User: My target is the transcriptional regulatory protein DegU from Bifidobacterium bohemicum, and the site is a mostly helical surface with a short connecting loop. The binder is a nanobody.

Target sequence: MRTPQLIAAIHSVAQGDAILTPRVTRQVIERGVPRALPAAQREHIRALFSTLSPREADIARLIADGLSNAEIADRLVIQQASVRRNVSRILAKLGLRDRVQIAVEWYRSGM

Starting nanobody: QVQLAESGGGLVQAGGSLRLSCAASGRTDSIKFMGWFRQAPGKERDFVAGIDLGDGSTYYADSVKGRFTITRDNYKNTLYLQMDSLKPEDTAVYYCKGQLKRDNPNIADSVWGQGTLVTVSS

Predicted starting complex, target first:
């Protein structure tokens, strides 16, 4: 049974302790974990992605590519604290609960 | 391809008004979202106002709500930003952005204008 392990992985990624891989992201989308947003709300969130600053968009993309906060900080040559602040701003702009939802909605917007 | 051209920037006193224009040309039917971003000296470019071209919904940064109004002339493919009650902190280069698709916010599918300078003096 892989569902409890998937849930644990999602929680670890939400804390920034683990990497959200394309395989885990696909499993989350296919199984609806975390819960998929209603279709109208997803269209609204897609519009909200267009309100991200270039920095916020870069960070959102790297989250969707499966990078941890430490890896994002290294890639962009900024402090981990700065990454965390940007993730919080992205979540607030998009009305999302955690970084896993950023990755899920990113992939769904690309569909 | 799509090109964007901003105009209407300039020097204005605090409390004054300006209207920015962004003319879109090329394959404008591919644009799904249009908006304004601004970059003040020493700061990163950040969102000001935008409009979803599908359903007409408008979006504003908290710092400009009630003072700025975004509108679009579908006939001329032109986006407008009416800026009222201007403050010195509104001083920035204002950039028009066009989002061509909504897939994967969306590295390859944004276009930007050259920017127009707005200076608000006290």
């Amino acid at each position: 049974m892989r569902t409890p392990q998937l849930i644990a992985a999602i929680h670890s990624v939400a804390q920034g302790d683990a990497i959200l891989t394309p395989r885990v992201t696909r499993q989350v989308i296919e199984r609806g974990v975390p819960r998929a947003l209603p279709a109208a709300q997803r269209e609204h969130i897609r519009a909200l992605f267009s309100t991200l600053s270039p920095r916020e968009a870069d960070i959102a993309r790297l989250i969707a590519d499966g990078l941890s906060n430490a890896e994002i900080a290294d890639r962009l040559v900024i402090q981990q604290a700065s990454v965390r602040r940007n993730v919080s701003r992205i979540l607030a702009k998009l009305g999302l609960r955690d970084r896993v939802q950023i990755a899920v909605e990113w992939y769904r917007s690309g569909m | 391809q799509v090109q964007l051209a901003e105009s209407g920037g300039g020097l204005v006193q605090a409390g004054g008004s300006l209207r920015l224009s962004c003319a879109a040309s090329g394959r404008t039917d591919s644009i799904k979202f249009m908006g304004w971003f601004r970059q003040a000296p020493g700061k990163e470019r950040d969102f000001v106002a935008g409009i979803d071209l599908g359903d007409g919904s408008t979006y504003y940064a908290d710092s400009v709500k009630g003072r700025f109004t975004i509108t679009r002339d579908n006939y001329k493919n032109t986006l407008y930003l009416q800026m009222d009650s201007l403050k010195p902190e509104d001083t920035a280069v204002y950039y028009c952005k066009g989002q061509l698709k909504r897939d994967n916010p969306n590295i390859a599918d944004s276009v930007w204008g050259q920017g127009t300078l707005v200076t608000v003096s006290s």

How do they meet?

Model: All structures and outcomes here are computed predictions, with no measured affinity behind them. Numbering runs sequentially along each chain, without an antibody scheme.

Among the binder's variable loops, Phe33 in CDR1 rests against target Ala47 and Ser50. Tyr59 in CDR2 hydrogen-bonds to target His44 and lies against it, Ala47, Leu48 and Thr51. In CDR3, Lys97 hydrogen-bonds to the backbone of target Ser50, and Arg102 contacts target Arg46. The framework covers the target from Thr51 to Arg55 and forms salt bridges with its Arg55, Arg89 and Lys93.

Each variant is built on and compared with the template, the best design so far.

User: What happens with binder Asp52 to Leu and Gln99 to Ser?

Model: Predicted affinity increases, and this variant becomes the template. In CDR2, Asp52 only grazes target Ala47, whereas Leu52 settles against both Ala47 and Glu43. In CDR3, Ser99 turns a marginal contact with target Ser50 into a hydrogen bond. Binder Arg102 loses its contact with target Arg46. Leucine plausibly suits alanine's methyl group and removes a negative charge near glutamate, but neither replacement can be credited alone.

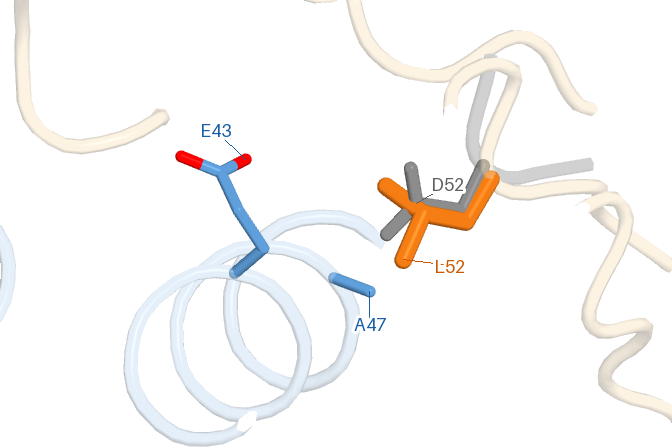
Asp52 to Leu is shown with the old side chain gray, the new one orange, and target Glu43 and Ala47 blue. These views use one predicted model apiece and draw its polar contacts as dashes; the text follows the consensus of the predictions, so the two can differ.

User: What about Ser57 to Thr with Asn104 to Arg?

Model: The predicted effect is positive, so both join the template. Neither position 57 in CDR2 nor position 104 in CDR3 holds a lasting contact with the target, before or after. The contacts leave this gain unexplained.

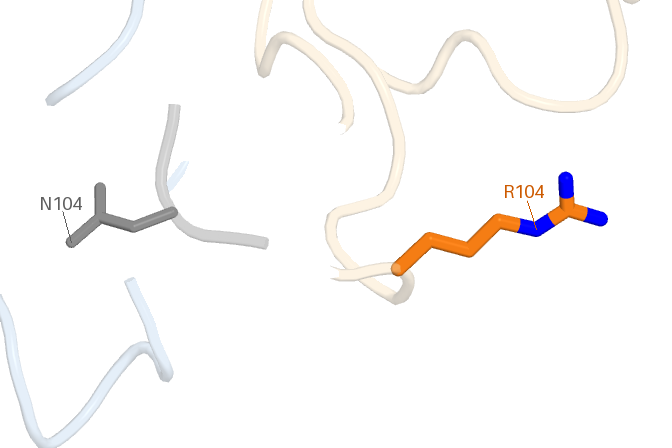
Asn104 to Arg is shown with the old binder laid onto the new pose and no target residue close enough to draw.

User: And Leu52 to Met?

Model: Predicted affinity decreases, and Leu52 stays. Methionine keeps the contact with target Ala47 but loses Glu43. Both side chains are hydrophobic, so leucine's branched shape may fit this patch of helix better than a flexible, unbranched chain.

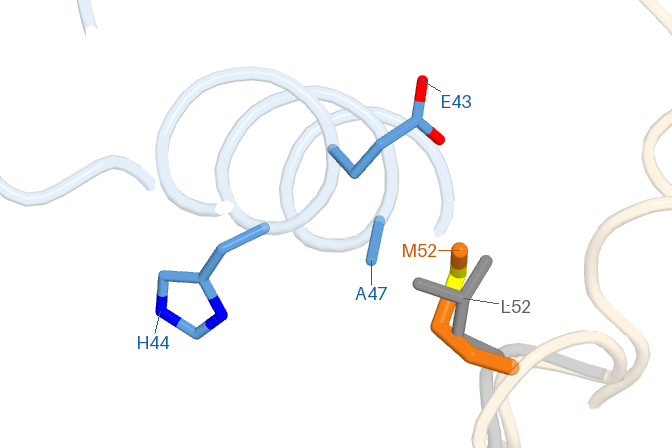
Leu52 to Met appears beside target Glu43, His44 and Ala47.

User: How does Leu52 to Lys fare with Ser99 to Trp?

Model: The predicted effect is strongly negative, leaving the template unchanged. The variant cannot be placed reliably on the target, so its contacts are unknown. Lysine puts a charge where leucine meets target Glu43 and Ala47, and tryptophan adds bulk where serine bonds to target Ser50. Either could be responsible.

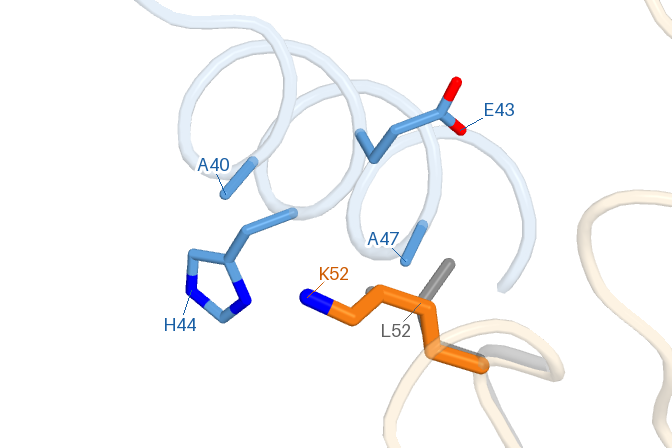
Leu52 to Lys is laid onto the earlier design's pose beside target Ala40, Glu43, His44 and Ala47.

User: What does Phe33 to Met do?

Model: Predicted affinity decreases sharply, so Phe33 is retained. Its ring spans target Ala47 and Ser50, while methionine reaches only Ala47. A broad, rigid face probably covers these small residues in a way that a thin hydrophobic chain cannot.

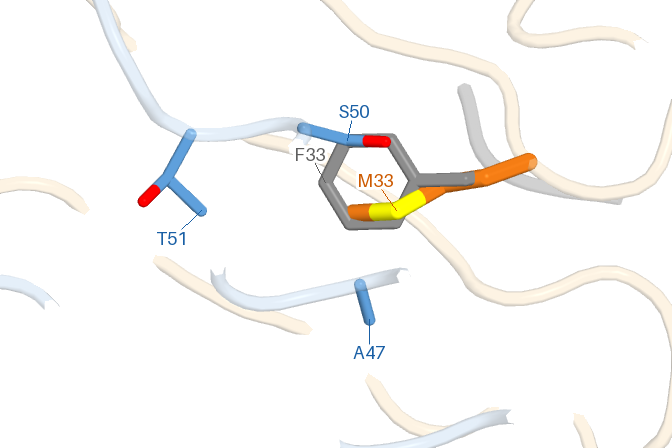
Phe33 to Met is drawn with target Ala47, Ser50 and Thr51.

User: What follows from Leu52 to Asn plus Lys97 to Tyr?

Model: A large decrease in predicted affinity follows, and neither is kept. No dependable arrangement of the complex emerges. The variant gives up leucine's nonpolar surface and the lysine that bonds to the backbone of target Ser50, but their shares of the loss cannot be separated.

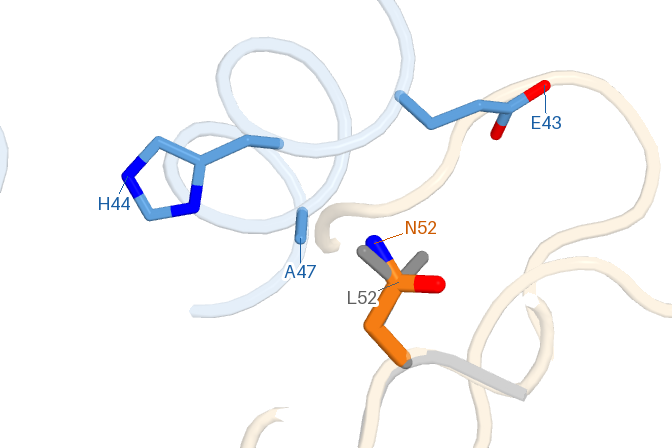
Leu52 to Asn is overlaid on the earlier design's pose with target Glu43, His44 and Ala47.

User: How about Lys32 to Tyr, in CDR1?

Model: Predicted affinity increases, and Tyr32 enters the template. Lysine only brushes target Glu43, whereas tyrosine lies against target Arg46. An aromatic ring offers a good surface for arginine's long chain and flat charged end, and removing a positive charge nearby may also help.

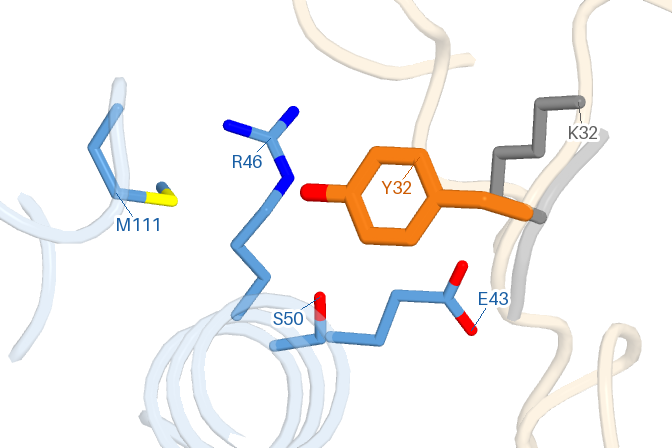
Lys32 to Tyr appears among target Glu43, Arg46, Ser50 and Met111.

User: And Ile31 to Leu together with Lys101 to Asn?

Model: Predicted affinity is essentially unchanged, and the template stays. Position 31 in CDR1 has no persistent target contact with either side chain. In CDR3, Asn101 gains a hydrogen bond to target Arg46 that lysine lacks. Such a bond may merely replace one with water, bringing little net benefit.

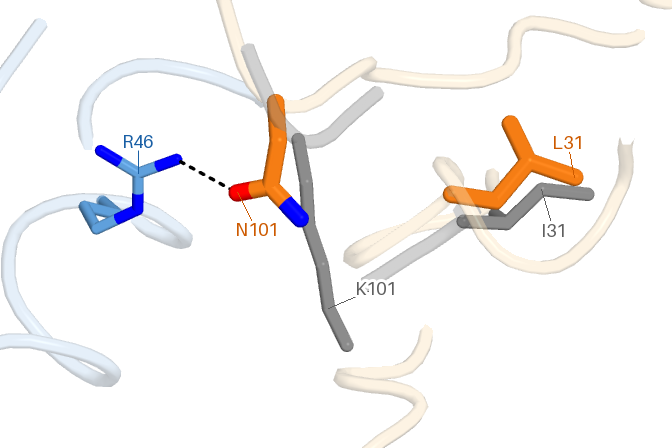
Lys101 to Asn and Ile31 to Leu are shown with target Arg46.

User: What is the result of Tyr32 to Thr and Tyr59 to His?

Model: The predicted effect is strongly negative, so both tyrosines remain. Thr32 loses target Arg46. His59 keeps target Thr51 but gives up the His44 hydrogen bond and the packing against His44, Ala47 and Leu48. Binder Leu52 also loses target Glu43. The smaller side chains seem unable to cover the helix, though their individual costs are unclear.

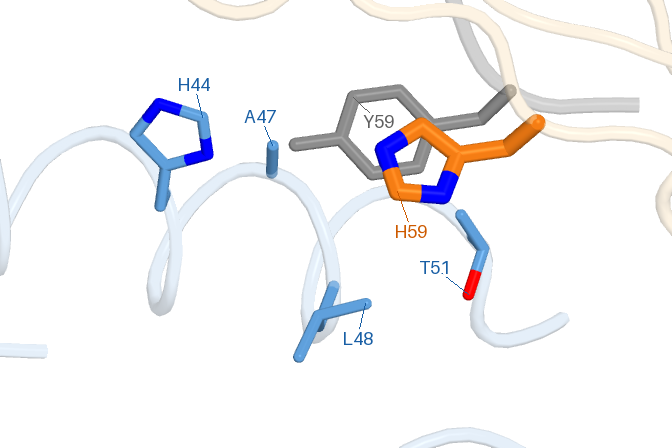
Tyr59 to His is drawn beside target His44, Ala47, Leu48 and Thr51.

User: What about Tyr32 to Phe with Leu52 to Tyr?

Model: Predicted affinity decreases, and the template is unchanged. Phe32 preserves the contact with target Arg46. Tyr52 keeps leucine's partners, adds target His44 and hydrogen-bonds to Glu43. Binder Asp55 also gains a hydrogen bond to His44, while binder Tyr59 stops resting against that residue. The larger ring at 52 may disturb its neighbor, or the hydroxyl missing at 32 may matter. Added contacts do not guarantee a better design.

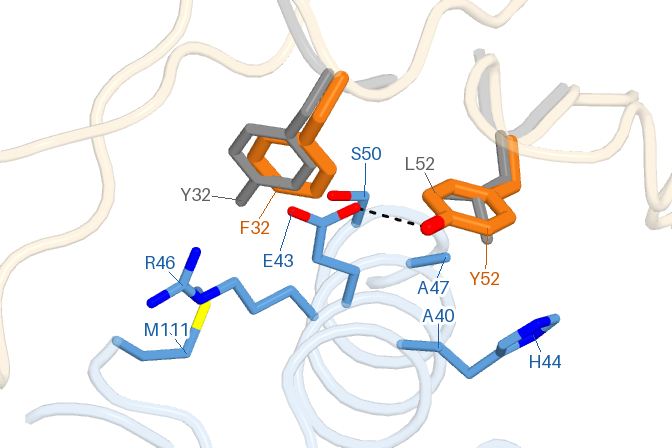
Leu52 to Tyr and Tyr32 to Phe appear with target residues including Glu43, His44, Arg46 and Ala47.

User: How do Asp29 to Ser and Leu52 to Asp fare?

Model: Predicted affinity decreases greatly, and neither carries forward. The variant's position on the target is too uncertain to read contacts from. In the template, Asp29 in CDR1 has no stable target contact, so suspicion falls on the negative charge at 52, near target Glu43. That remains an inference.

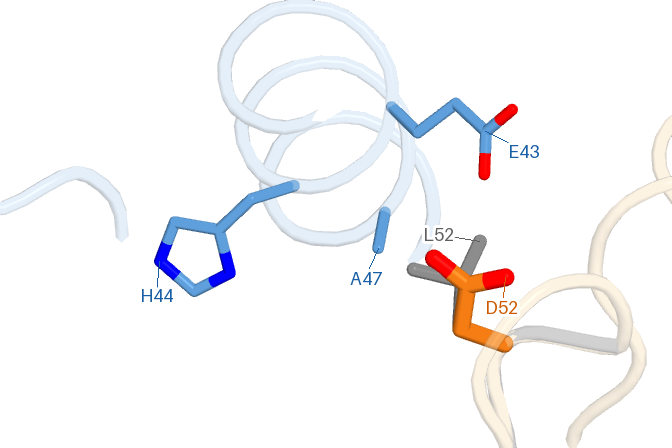
Leu52 to Asp is placed on the earlier design's pose beside target Glu43, His44 and Ala47.

User: And Tyr59 to Pro?

Model: The predicted effect is negative and large, so Tyr59 stays. Proline touches only target Thr51, losing Ala47, Leu48 and His44, including the hydrogen bond. It lacks tyrosine's reach and hydroxyl and may also strain the backbone. The His59 variant loses the same contacts, which suggests that they matter.

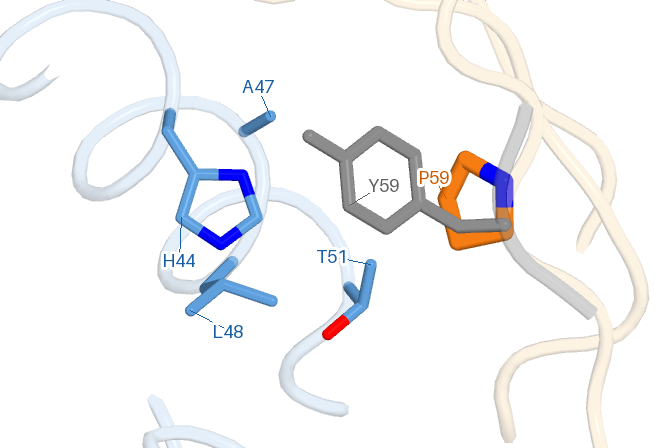
Tyr59 to Pro is shown against target His44, Ala47, Leu48 and Thr51.

User: What happens with Tyr32 to Asn and Leu52 to Asp?

Model: Predicted affinity decreases steeply, and the template stands. Asn32 hardly reaches target Arg46, and Asp52 trades leucine's packing for a position near the like charge of target Glu43. The binder shifts, bringing its Glu44 against target Arg55 and its Ile107 against target Trp106. Repulsion and lost packing probably outweigh those additions.

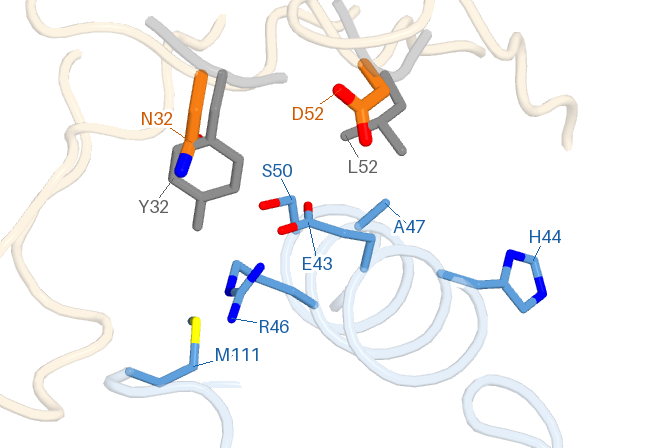
Leu52 to Asp and Tyr32 to Asn are drawn with target residues including Glu43, Arg46 and Ala47.

User: What about Ser99 to Arg and Leu100 to Arg, both in CDR3?

Model: The predicted effect is negative, and neither is adopted. Arg99 loses serine's hydrogen bond and only skims target Ser50 and Met111. Arg100 loses leucine's faint contact with target Arg46. The missing bond could explain this, as could extra positive charge near that target arginine.

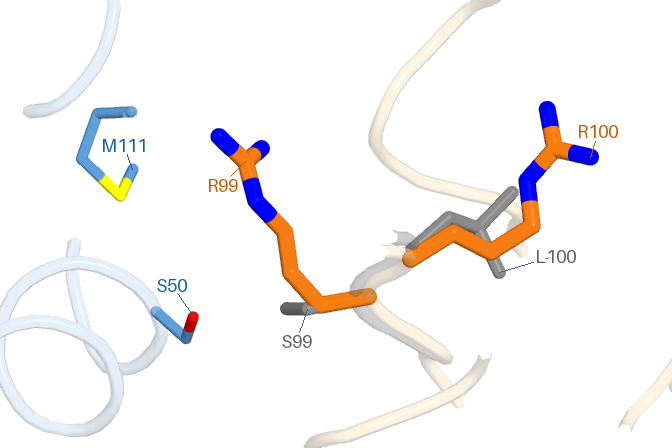
Ser99 to Arg and Leu100 to Arg appear with target Ser50 and Met111.

User: And Leu100 to Ile alone?

Model: The predicted effect is neutral, so Leu100 remains. Isoleucine has no consistent target contact, and leucine's light touch on target Arg46 apparently contributes little.

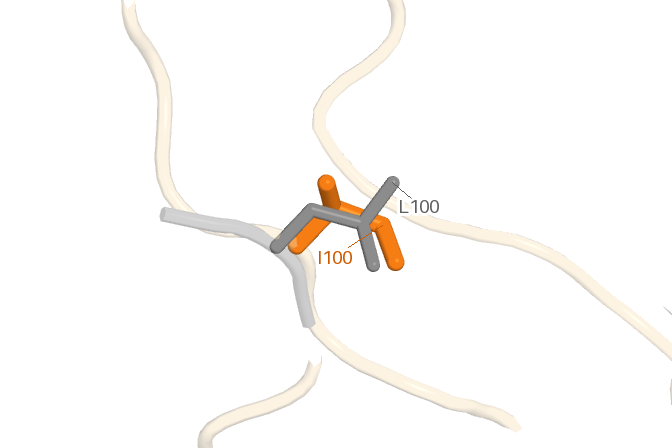
Leu100 to Ile is shown with no target residue near enough to draw.

User: What does Phe33 to Trp do?

Model: Predicted affinity holds about level, and the template keeps Phe33. Tryptophan still covers target Ala47 and Ser50 and extends to Thr51. This fits a preference for a broad aromatic face, with no evident reward for extra size.

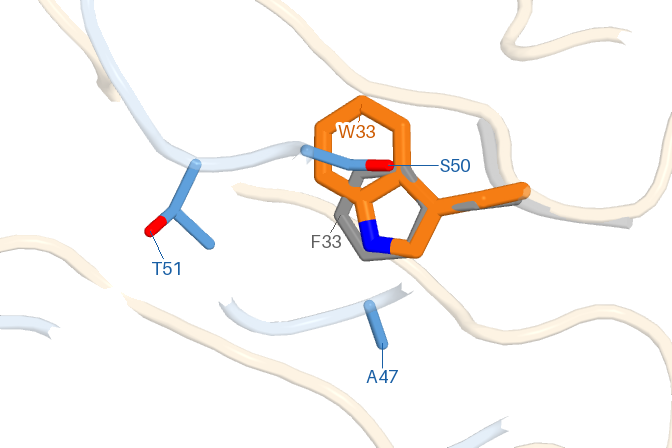
Phe33 to Trp is drawn beside target Ala47, Ser50 and Thr51.

User: How about Leu52 to Asp with Ser99 to Asn?

Model: There is a large decrease in predicted affinity, and both are dropped. No trustworthy placement is available to explain it. Asparagine may not reproduce serine's bond to target Ser50. Every variant that restores Asp52 fares much worse, consistent with repulsion from target Glu43, although each carries another replacement too.

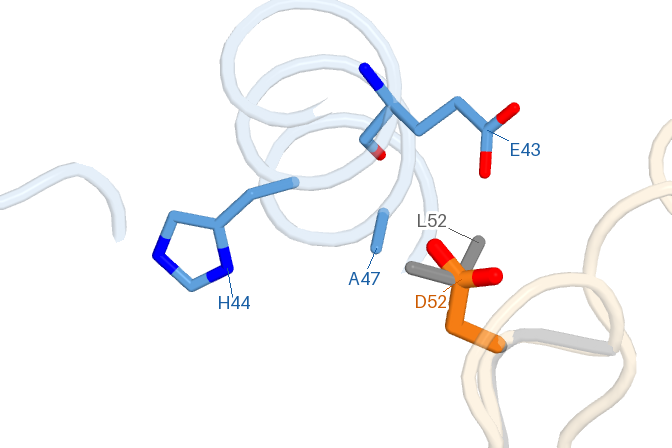
Leu52 to Asp is superimposed on the earlier design's pose with target Glu43, His44 and Ala47.

User: And Phe33 to His?

Model: Predicted affinity decreases, so Phe33 stays. Histidine maintains the contacts with target Ala47 and Ser50, but binder Phe37 loses target Thr51. A smaller, more polar ring may be a partial substitute, which would fit a milder loss than with methionine and none with tryptophan.

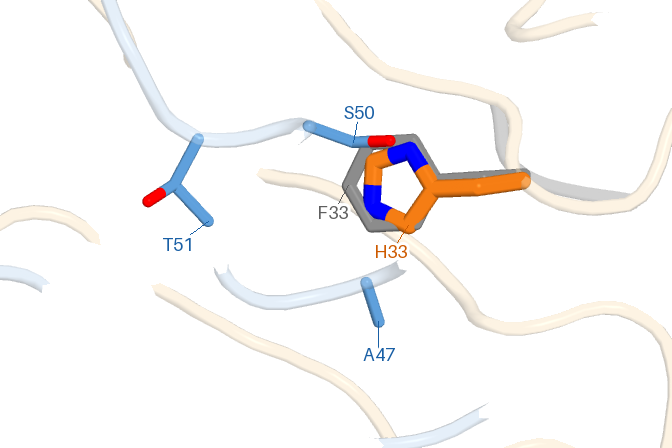
Phe33 to His appears next to target Ala47, Ser50 and Thr51.

User: What happens with Tyr32 to Gln?

Model: The predicted effect is negative, and Tyr32 is kept. Glutamine still lies against target Arg46, and binder Glu44 gains packing against target Arg55, so the contacts alone do not explain the loss. A rigid ring may simply partner arginine better than a flexible amide does.

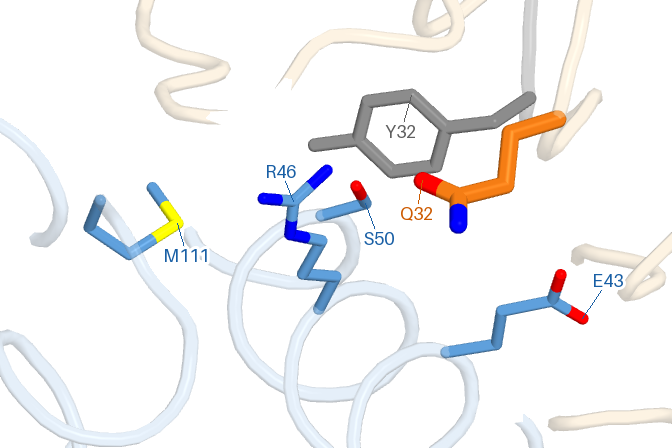
Tyr32 to Gln is shown among target Glu43, Arg46, Ser50 and Met111.

User: Which design is best overall?

Model: It is the template carrying Lys32 to Tyr, Asp52 to Leu, Ser57 to Thr, Gln99 to Ser and Asn104 to Arg. Its predicted affinity is far higher than the starting design's, and its interface is modelled with confidence.

Final sequence: QVQLAESGGGLVQAGGSLRLSCAASGRTDSIYFMGWFRQAPGKERDFVAGILLGDGTTYYADSVKGRFTITRDNYKNTLYLQMDSLKPEDTAVYYCKGSLKRDRPNIADSVWGQGTLVTVSS

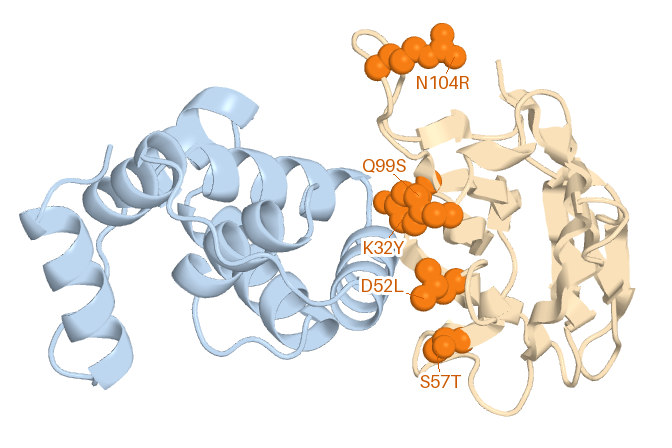
The whole final complex shows the target in pale blue, the binder in pale orange, and side chains that differ from the start as orange spheres.

User: What does this target want from a binder?

Model: The predictions favor aromatic and nonpolar side chains along the target helix from Glu43 to Thr51. On the binder, that means Tyr32 against Arg46, Phe or Trp at 33 over Ala47 and Ser50, Leu52 against Glu43 and Ala47, and Tyr59 reaching from His44 to Thr51.

The favored design also hydrogen-bonds to target Ser50 through Lys97 and Ser99, and carries Thr57 and Arg104 without steady contacts, though none of these is tested alone. Its framework is never varied: binder Phe37, Arg45, Phe47 and Trp112 cover the target between Thr51 and Pro54, while binder Glu44 and Asp46 pair with target Arg55 and Lys93.

At the binder's contact positions, the predictions argue against Gln at 32, Met or His at 33, Met at 52 and Pro at 59. Paired replacements also caution against charged or polar residues at 52, especially Asp, and larger ones at 99. Overall, they favor preserving the fit along the helix over simply adding contacts.